Client: What surface does this minibinder cover on its target, the Knr4/Smi1-like domain-containing protein from Chitinophaga?

The target is: MNSILQINDVYDIASYLKGKGMELEPCTADEVISLEDHFKLTLPQVYKDFLLLMGRGAGSYMRGTNVFYKDIFLLSSYAEETIRESNLKPLPSDAFVFWMHQGYIYAYFVMGSDNPPVTVFYESGEIIEFNTLFEFLKSELHLDGFVNIVG

The starting binder is: MSEFERKYKELGLKQLELFEREEKASGEEKFKIVAEMRKAVKKFRKEFGSKYPPSGNDMLRLVREGKVKPL

Folding the sequences together gives this model.
């Protein structure tokens, strides 16, 4: 008899995805270090956990977004270009852009917490905020496949 | 199917195709493709108001389910 899994941290997200048959592809510790060295930042623990669990892929989870290891190095540059083009408010100086949806939506956090708030901004200037990075990652579980364009 | 729904699906398929091209591109071409994605969304919003296209993940699912034809 299997217990119903409650999702309270990123490890619970990983267990849920594995239970759904997703192939999780972790970053290595060296890859996480490379990100910190490249950006001259110490990354939040929740974000490092995400990378070490599924930083290179997670089956269908967040597929179609730029959020995995090879994408991460360019995301701030894409965001800055979008901000300039659309005359948006500049990013905070310690912002880390970790997620992009198809060039028009971006997500970032700032340093100072293991589980920081997330700001999502659209090229239109619209803002959505999540109380924590974990809550952002959890919300992406519900977005997979829930939009039905065809009735 | 309404004109909005048809154009919405067409845009979603275009965005998915651009995403796949961006993954395979290098250097300056990646930035051009991302700019093309933004331009397509802006054009759609100008025509249909502030609505945004479905995610690339949703469109990939619909193509795999046979509900939308690939480009």
């Amino acid at each position: 008899m299997n217990s119903i899994l409650q999702i309270n941290d990123v490890y619970d997200i990983a267990s849920y995805l594995k239970g759904k048959g997703m192939e999780l592809e972790p970053c290595t510790a060296d890859e996480v270090i490379s990100l910190e060295d490249h950006f001259k930042l110490t990354l939040p623990q929740v974000y490092k956990d995400f990378l070490l669990l599924m930083g290179r892929g997670a089956g269908s989870y967040m597929r179609g977004t730029n959020v995995f290891y090879k994408d991460i190095f360019l995301l701030s540059s894409y965001a800055e270009e979008t901000i300039r083009e659309s005359n948006l408010k500049p990013l905070p100086s310690d912002a880390f852009v970790f997620w992009m949806h198809q060039g028009y939506i971006y997500a970032y956090f700032v340093m100072g917490s293991d589980n920081p708030p997330v700001t999502v901004f659209y090229e239109s200037g619209e803002i959505i905020e999540f109380n924590t990075l974990f809550e952002f990652l959890k919300s992406e579980l519900h977005l997979d496949g829930f939009v039905n364009i065809v009735g | 199917m309404s004109e909005f729904e048809r154009k919405y699906k067409e845009l979603g398929l275009k965005q998915l195709e651009l995403f796949e091209r961006e993954e395979k591109a290098s250097g300056e071409e990646k930035f051009k493709i991302v700019a093309e994605m933004r331009k397509a969304v802006k054009k759609f919003r100008k025509e249909f108001g502030s609505k945004y296209p479905p995610s690339g993940n949703d469109m990939l699912r619909l193509v795999r389910e046979g509900k939308v034809k690939p480009l």

Consultant: It covers a helix bearing hydrophobic and acidic side chains, neighboring strands rich in tyrosine, and glycine-containing loops. Every structure and outcome here is a computed prediction, untested by experiment.

Client: The first step is L60Y, in binder helix 3.

Consultant: Predicted affinity rises, and the swap is carried forward. Leucine rests against target Arg63, while tyrosine covers Gly64 too. A flat ring probably suits the exposed backbone around a glycine.

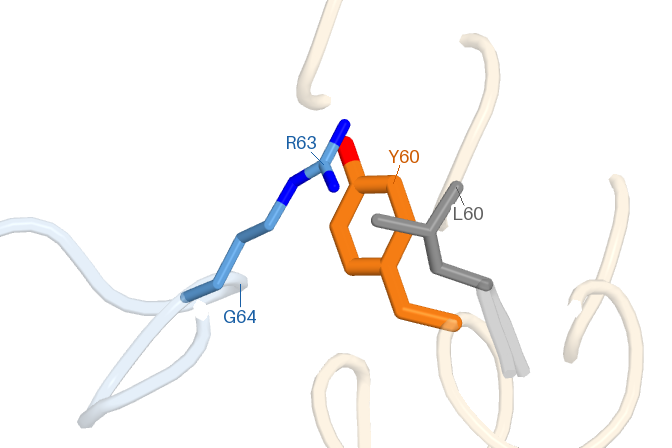
L60Y beside target Arg63 and Gly64, with the old side chain gray, the new one orange and target residues blue. Only one of the repeated predictions is pictured each time, with dashes for its possible hydrogen bonds; the text follows the consensus of the predictions, so the two can differ.

Client: What about Y60K at that same position?

Consultant: The calculation disfavors it against the best design so far. Lysine gives up the ring's packing and finds no steady partner, perhaps because it is flexible and shares the charge of target Arg63.

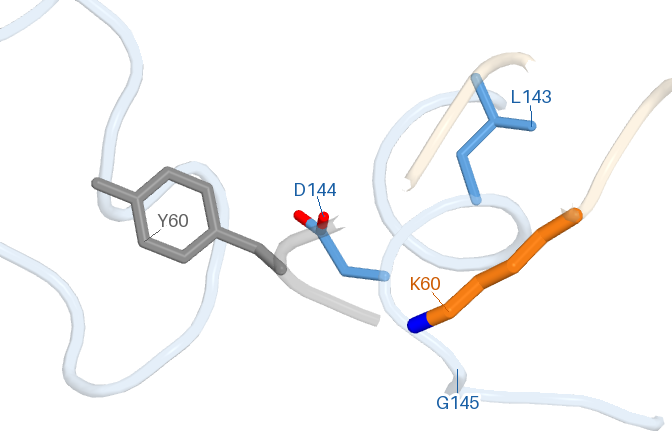
Y60K near target Leu143, Asp144 and Gly145, with the old binder laid onto the new pose.

Client: And F31K, in helix 2?

Consultant: Predicted affinity falls. Phenylalanine lies against target Leu74, Ser77 and Tyr78, whereas lysine only grazes Tyr78 and Glu81. That likely leaves a hydrophobic patch poorly covered.

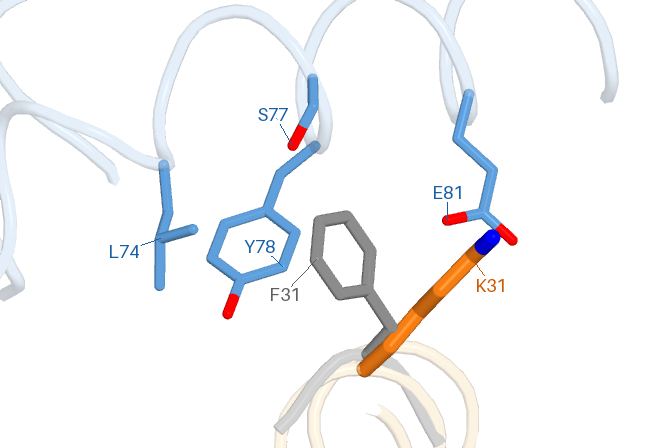
F31K with target Leu74, Ser77, Tyr78 and Glu81.

Client: How does R38D fare, further along that helix?

Consultant: It is strongly disfavored by the calculation. Arginine forms a salt bridge with target Glu85 and hydrogen bonds to Thr82 and the Gly103 backbone. The aspartate variant cannot be placed reliably, so repulsion from this acidic area is only an inference.

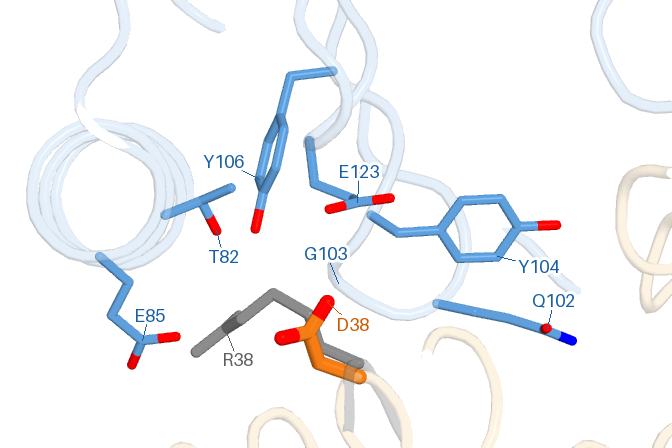
R38D laid onto the earlier design's pose, near target Thr82, Glu85 and Gly103.

Client: What does N57Y do in helix 3?

Consultant: It lowers predicted affinity. Asparagine hydrogen bonds to the backbone of target Ser60 and Arg63, and tyrosine merely leans on those residues. Bulk seems a poor substitute for those bonds.

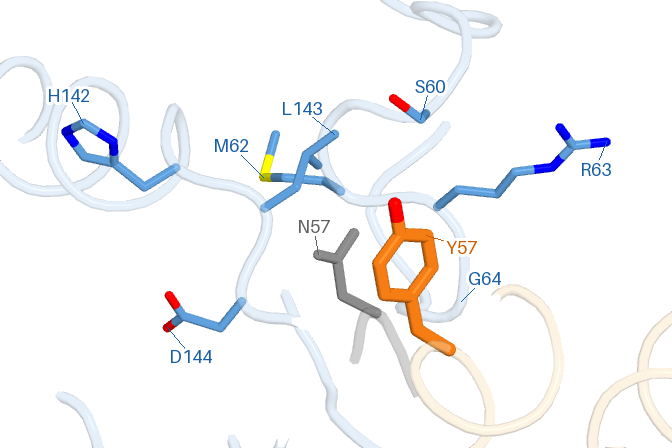
N57Y beside target Ser60 and Arg63.

Client: Back at binder Tyr60, what about Y60N?

Consultant: Modelled affinity drops. The binder shifts, and asparagine meets target His142 instead of Arg63 and Gly64. Hydrogen bonds to target Gln102 and Ser60 also go, suggesting that the ring helps seat the binder.

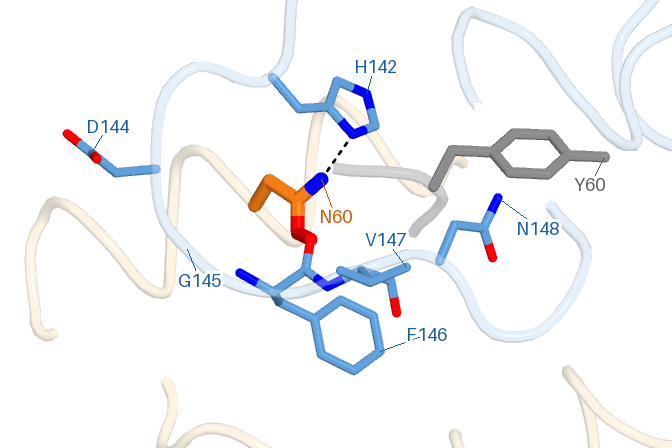
Y60N near target His142 and Asp144, with the old binder laid onto the new pose.

Client: And Q15T, in helix 1?

Consultant: This swap is disfavored by the calculation. Both side chains hydrogen bond to target Gln102, but only the longer glutamine also nestles against it, so reach may matter.

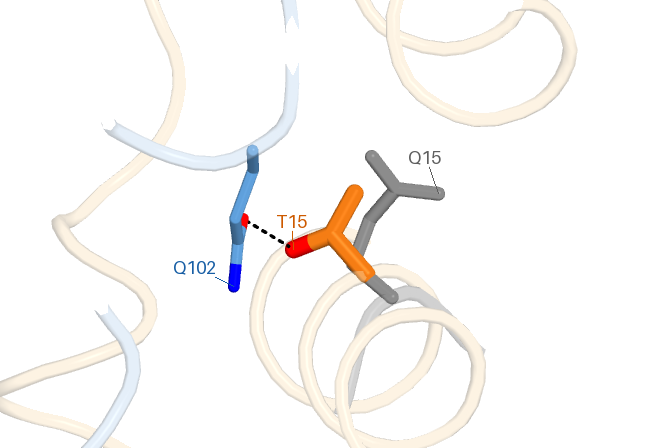
Q15T with target Gln102.

Client: What happens with K30R, in helix 2?

Consultant: Predicted affinity falls. Arginine keeps lysine's contact with target Leu74 and adds a salt bridge to Asp71, but binder Glu22 loses its hydrogen bond to target Tyr78. A new charge pair need not be a net gain.

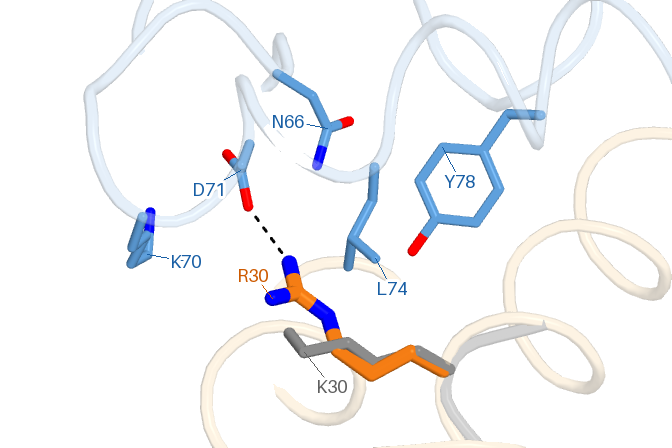
K30R near target Asp71, Leu74 and Tyr78.

Client: How about G56P, in helix 3?

Consultant: The calculation disfavors it. Glycine's backbone hydrogen bonds to target His101. Proline touches target Gly64, His101 and Gln102 but loses that bond, plausibly because it has no backbone NH. Binder Asn57 also loses its bond to target Ser60.

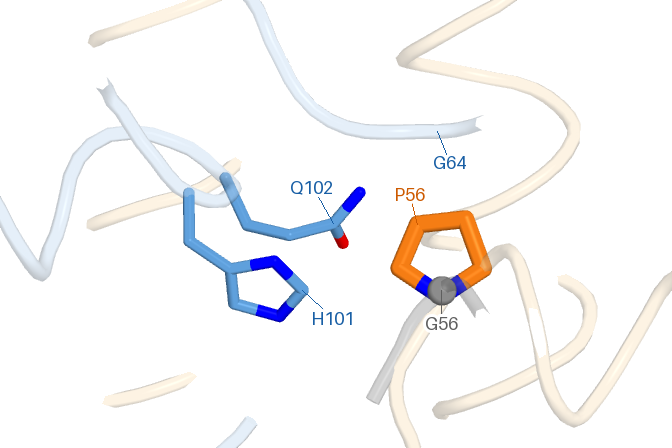
G56P with target Gly64, His101 and Gln102.

Client: And R38Y, in helix 2?

Consultant: Predicted affinity falls sharply. Tyrosine contacts target Thr82, Glu85 and Glu123 and hydrogen bonds to Ser86, yet arginine's salt bridge and its bonds to Thr82 and Gly103 are gone. Together with R38D, this points to a need for a positive hydrogen bond donor.

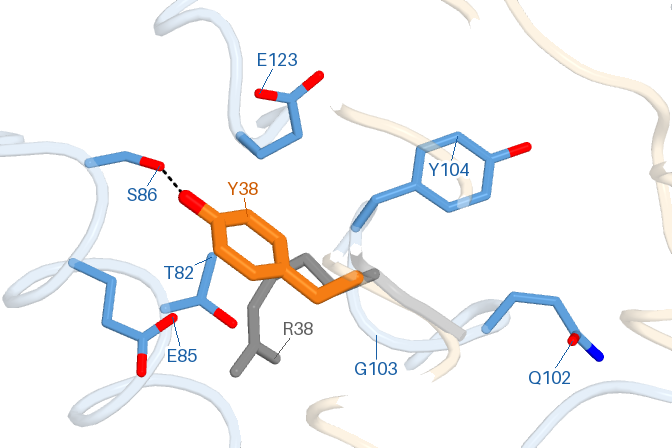
R38Y among target Thr82, Glu85, Ser86 and Glu123.

Client: What does K9L do in helix 1?

Consultant: It is favored by the calculation and joins L60Y in the best design so far. Neither lysine nor leucine makes steady contact with the target here, so the contacts do not explain the gain.

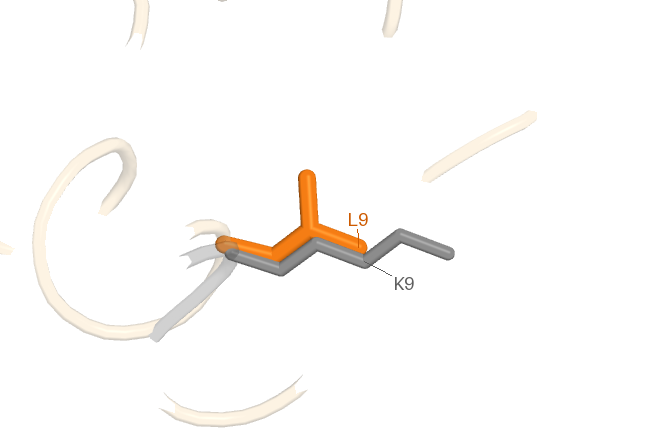
K9L, with no target residue close enough to be drawn.

Client: And R64N, in helix 3?

Consultant: Predicted affinity is about level, so binder Arg64 stays. It only brushes target Ser60, and asparagine has no lasting contact, so there seems little to lose.

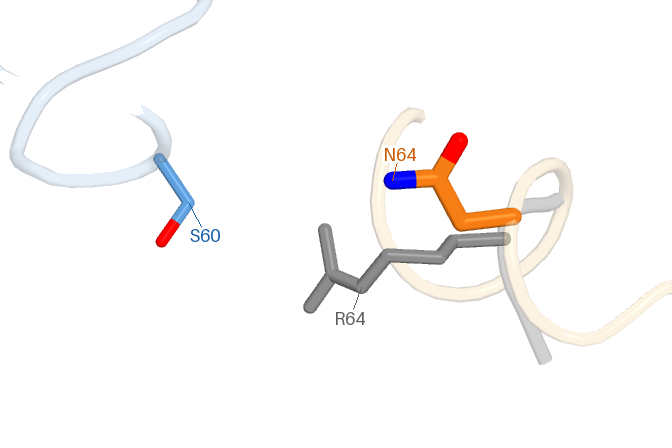
R64N near target Ser60.

Client: What about G56E, in the same helix?

Consultant: The calculation strongly disfavors it. Glutamate presses on target His101 and Gln102 and hydrogen bonds to His101, but glycine's backbone bond goes, as does the bond from binder Asn57 to target Ser60. A long, charged side chain may crowd this spot.

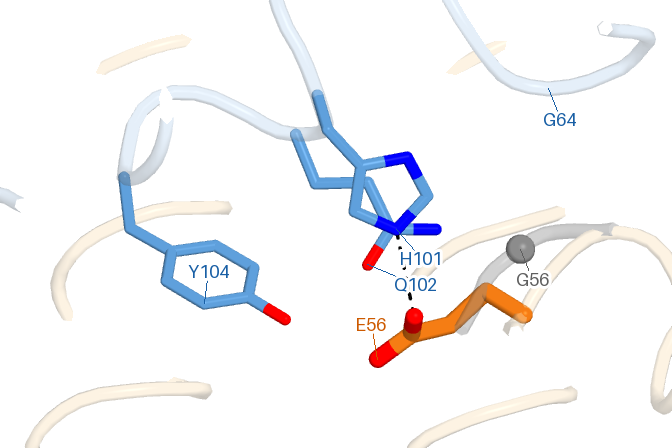
G56E beside target His101 and Gln102.

Client: How does E22F fare, in helix 1?

Consultant: Computed affinity declines. Glutamate hydrogen bonds to target Asn66 and Tyr78, despite the like charge of nearby Asp71. Phenylalanine touches both but cannot make those bonds, and binder Gln15 and Lys30 lose their contacts too.

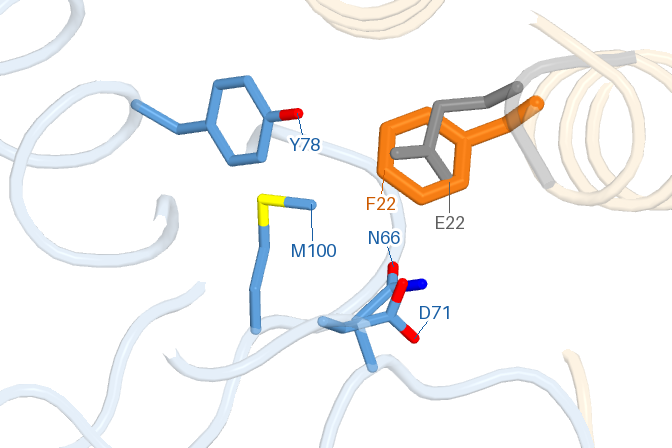
E22F with target Asn66, Asp71, Tyr78 and Met100.

Client: And E22Q?

Consultant: Predicted affinity barely moves, and glutamate stays. Glutamine keeps the bond to target Asn66 and loses the one to Tyr78, while binder Lys30 gains a salt bridge with target Asp71. The gains and losses may cancel.

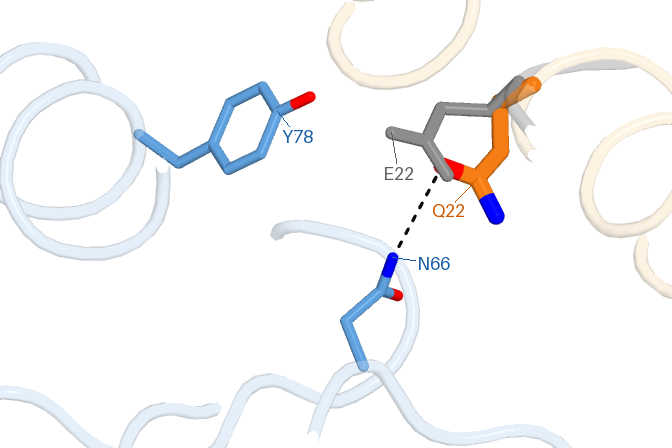
E22Q with target Asn66 and Tyr78.

Client: What about K30R again, now with Leu9 in the binder?

Consultant: This time the calculation is about neutral, and lysine stays. Arginine again keeps target Leu74 and pairs with Asp71, but the bond from binder Glu22 to target Tyr78 survives, which may account for the difference.

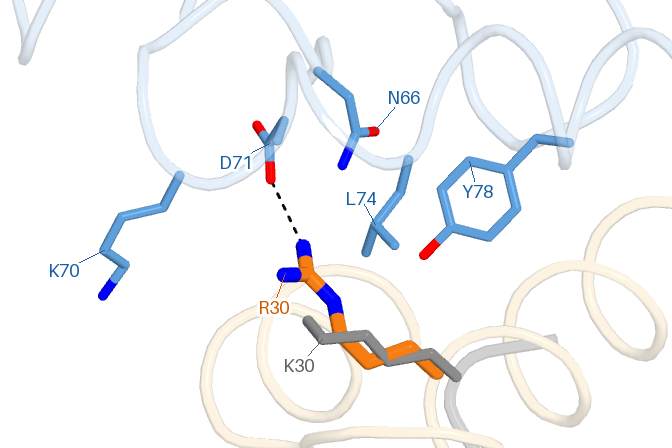
K30R beside target Asp71, Leu74 and Tyr78.

Client: And G56A, in helix 3?

Consultant: Modelled affinity is essentially unchanged, so glycine remains. Alanine keeps the backbone bond to target His101 and touches Gly64, though bonds to target Gln102 and Gly103 are lost elsewhere. Unlike proline and glutamate, it apparently fits without disturbing that backbone bond.

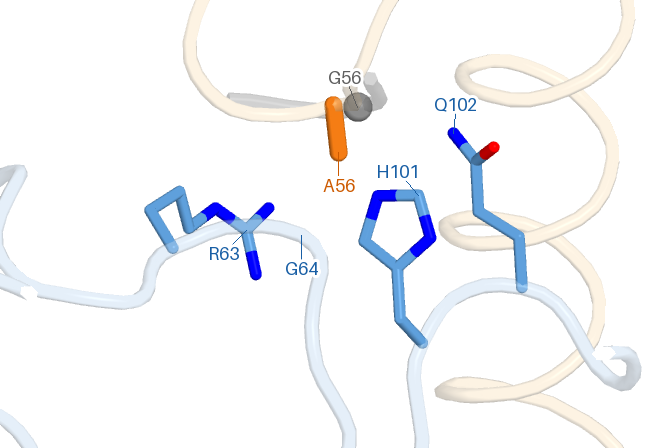
G56A near target Gly64, His101 and Gln102.

Client: What does F19W do in helix 1?

Consultant: Predicted affinity falls. Tryptophan keeps phenylalanine's packing against target Gly64 and Thr65, reaches Arg63, and hydrogen bonds to Asn66 and the Thr65 backbone. However, binder Tyr60 loses target Gly64, so the two rings may compete for room.

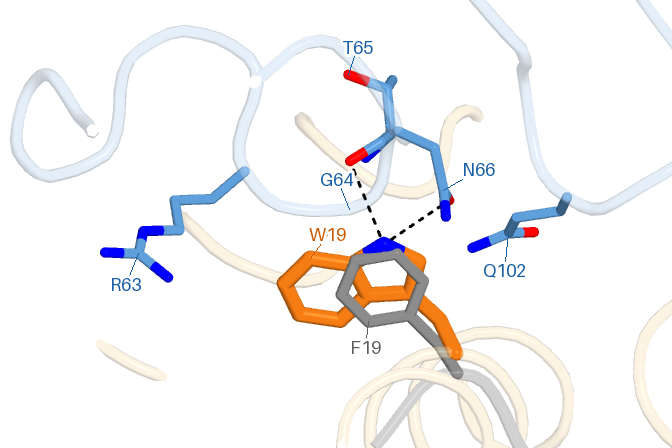
F19W with target Arg63, Gly64, Thr65 and Asn66.

Client: How about S55A, in the loop before helix 3?

Consultant: The step is disfavored by the calculation. Serine sits against target Val150, while alanine only skims His101. Binder Asn57 also loses its bonds to the backbone of target Ser60 and Arg63, so serine may help position helix 3.

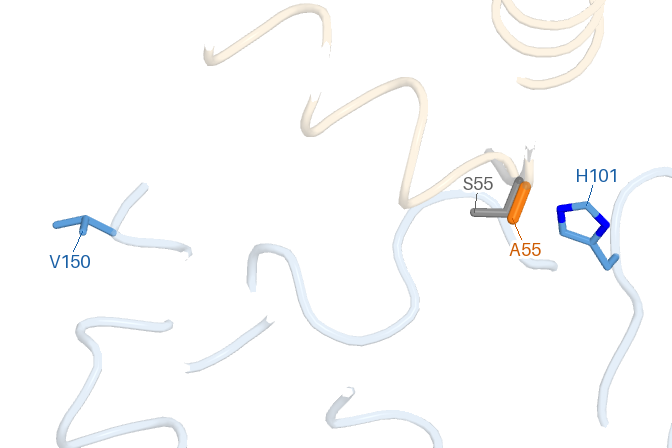
S55A with target His101 and Val150.

Client: Which design comes out best overall?

Consultant: The one with L60Y+K9L. Its predicted affinity is far above that of the start, and its interface is modelled with confidence.

Its sequence is: MSEFERKYLELGLKQLELFEREEKASGEEKFKIVAEMRKAVKKFRKEFGSKYPPSGNDMYRLVREGKVKPL

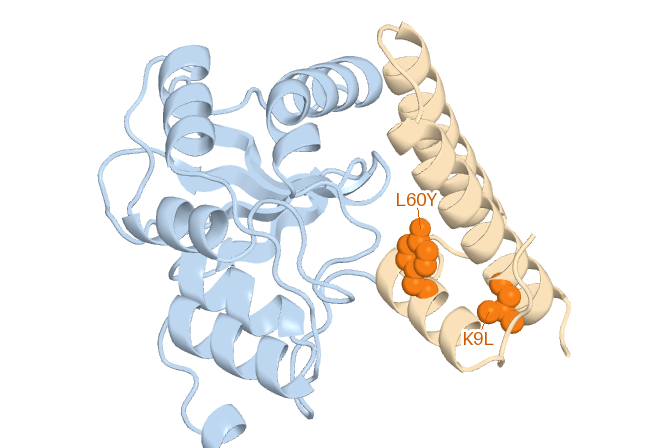
The final complex, target pale blue and binder pale orange, with the L60Y+K9L side chains as orange spheres.

Client: So what does this target want from a binder?

Consultant: The predictions favor arginine at binder position 38, facing target Glu85, Thr82 and Gly103. They favor aromatic rings at binder Phe31, on target Leu74 and Tyr78, and at binder Phe19 and Tyr60, over the target loop around Gly64. Hydrogen bonds come from binder Gln15, Asn57 and either glutamate or glutamine at 22. Binder position 56 does best with glycine or alanine, next to Ser55, and Leu9 is favored without an evident contact.

Above all, the predictions argue against replacing binder Arg38 or putting glutamate at 56. They also disfavor proline at 56, tryptophan at 19, a shorter side chain at 15, trading the rings at 31 and 60 for flexible polar side chains, and putting rings in place of the hydrogen bonding residues at 22 and 57.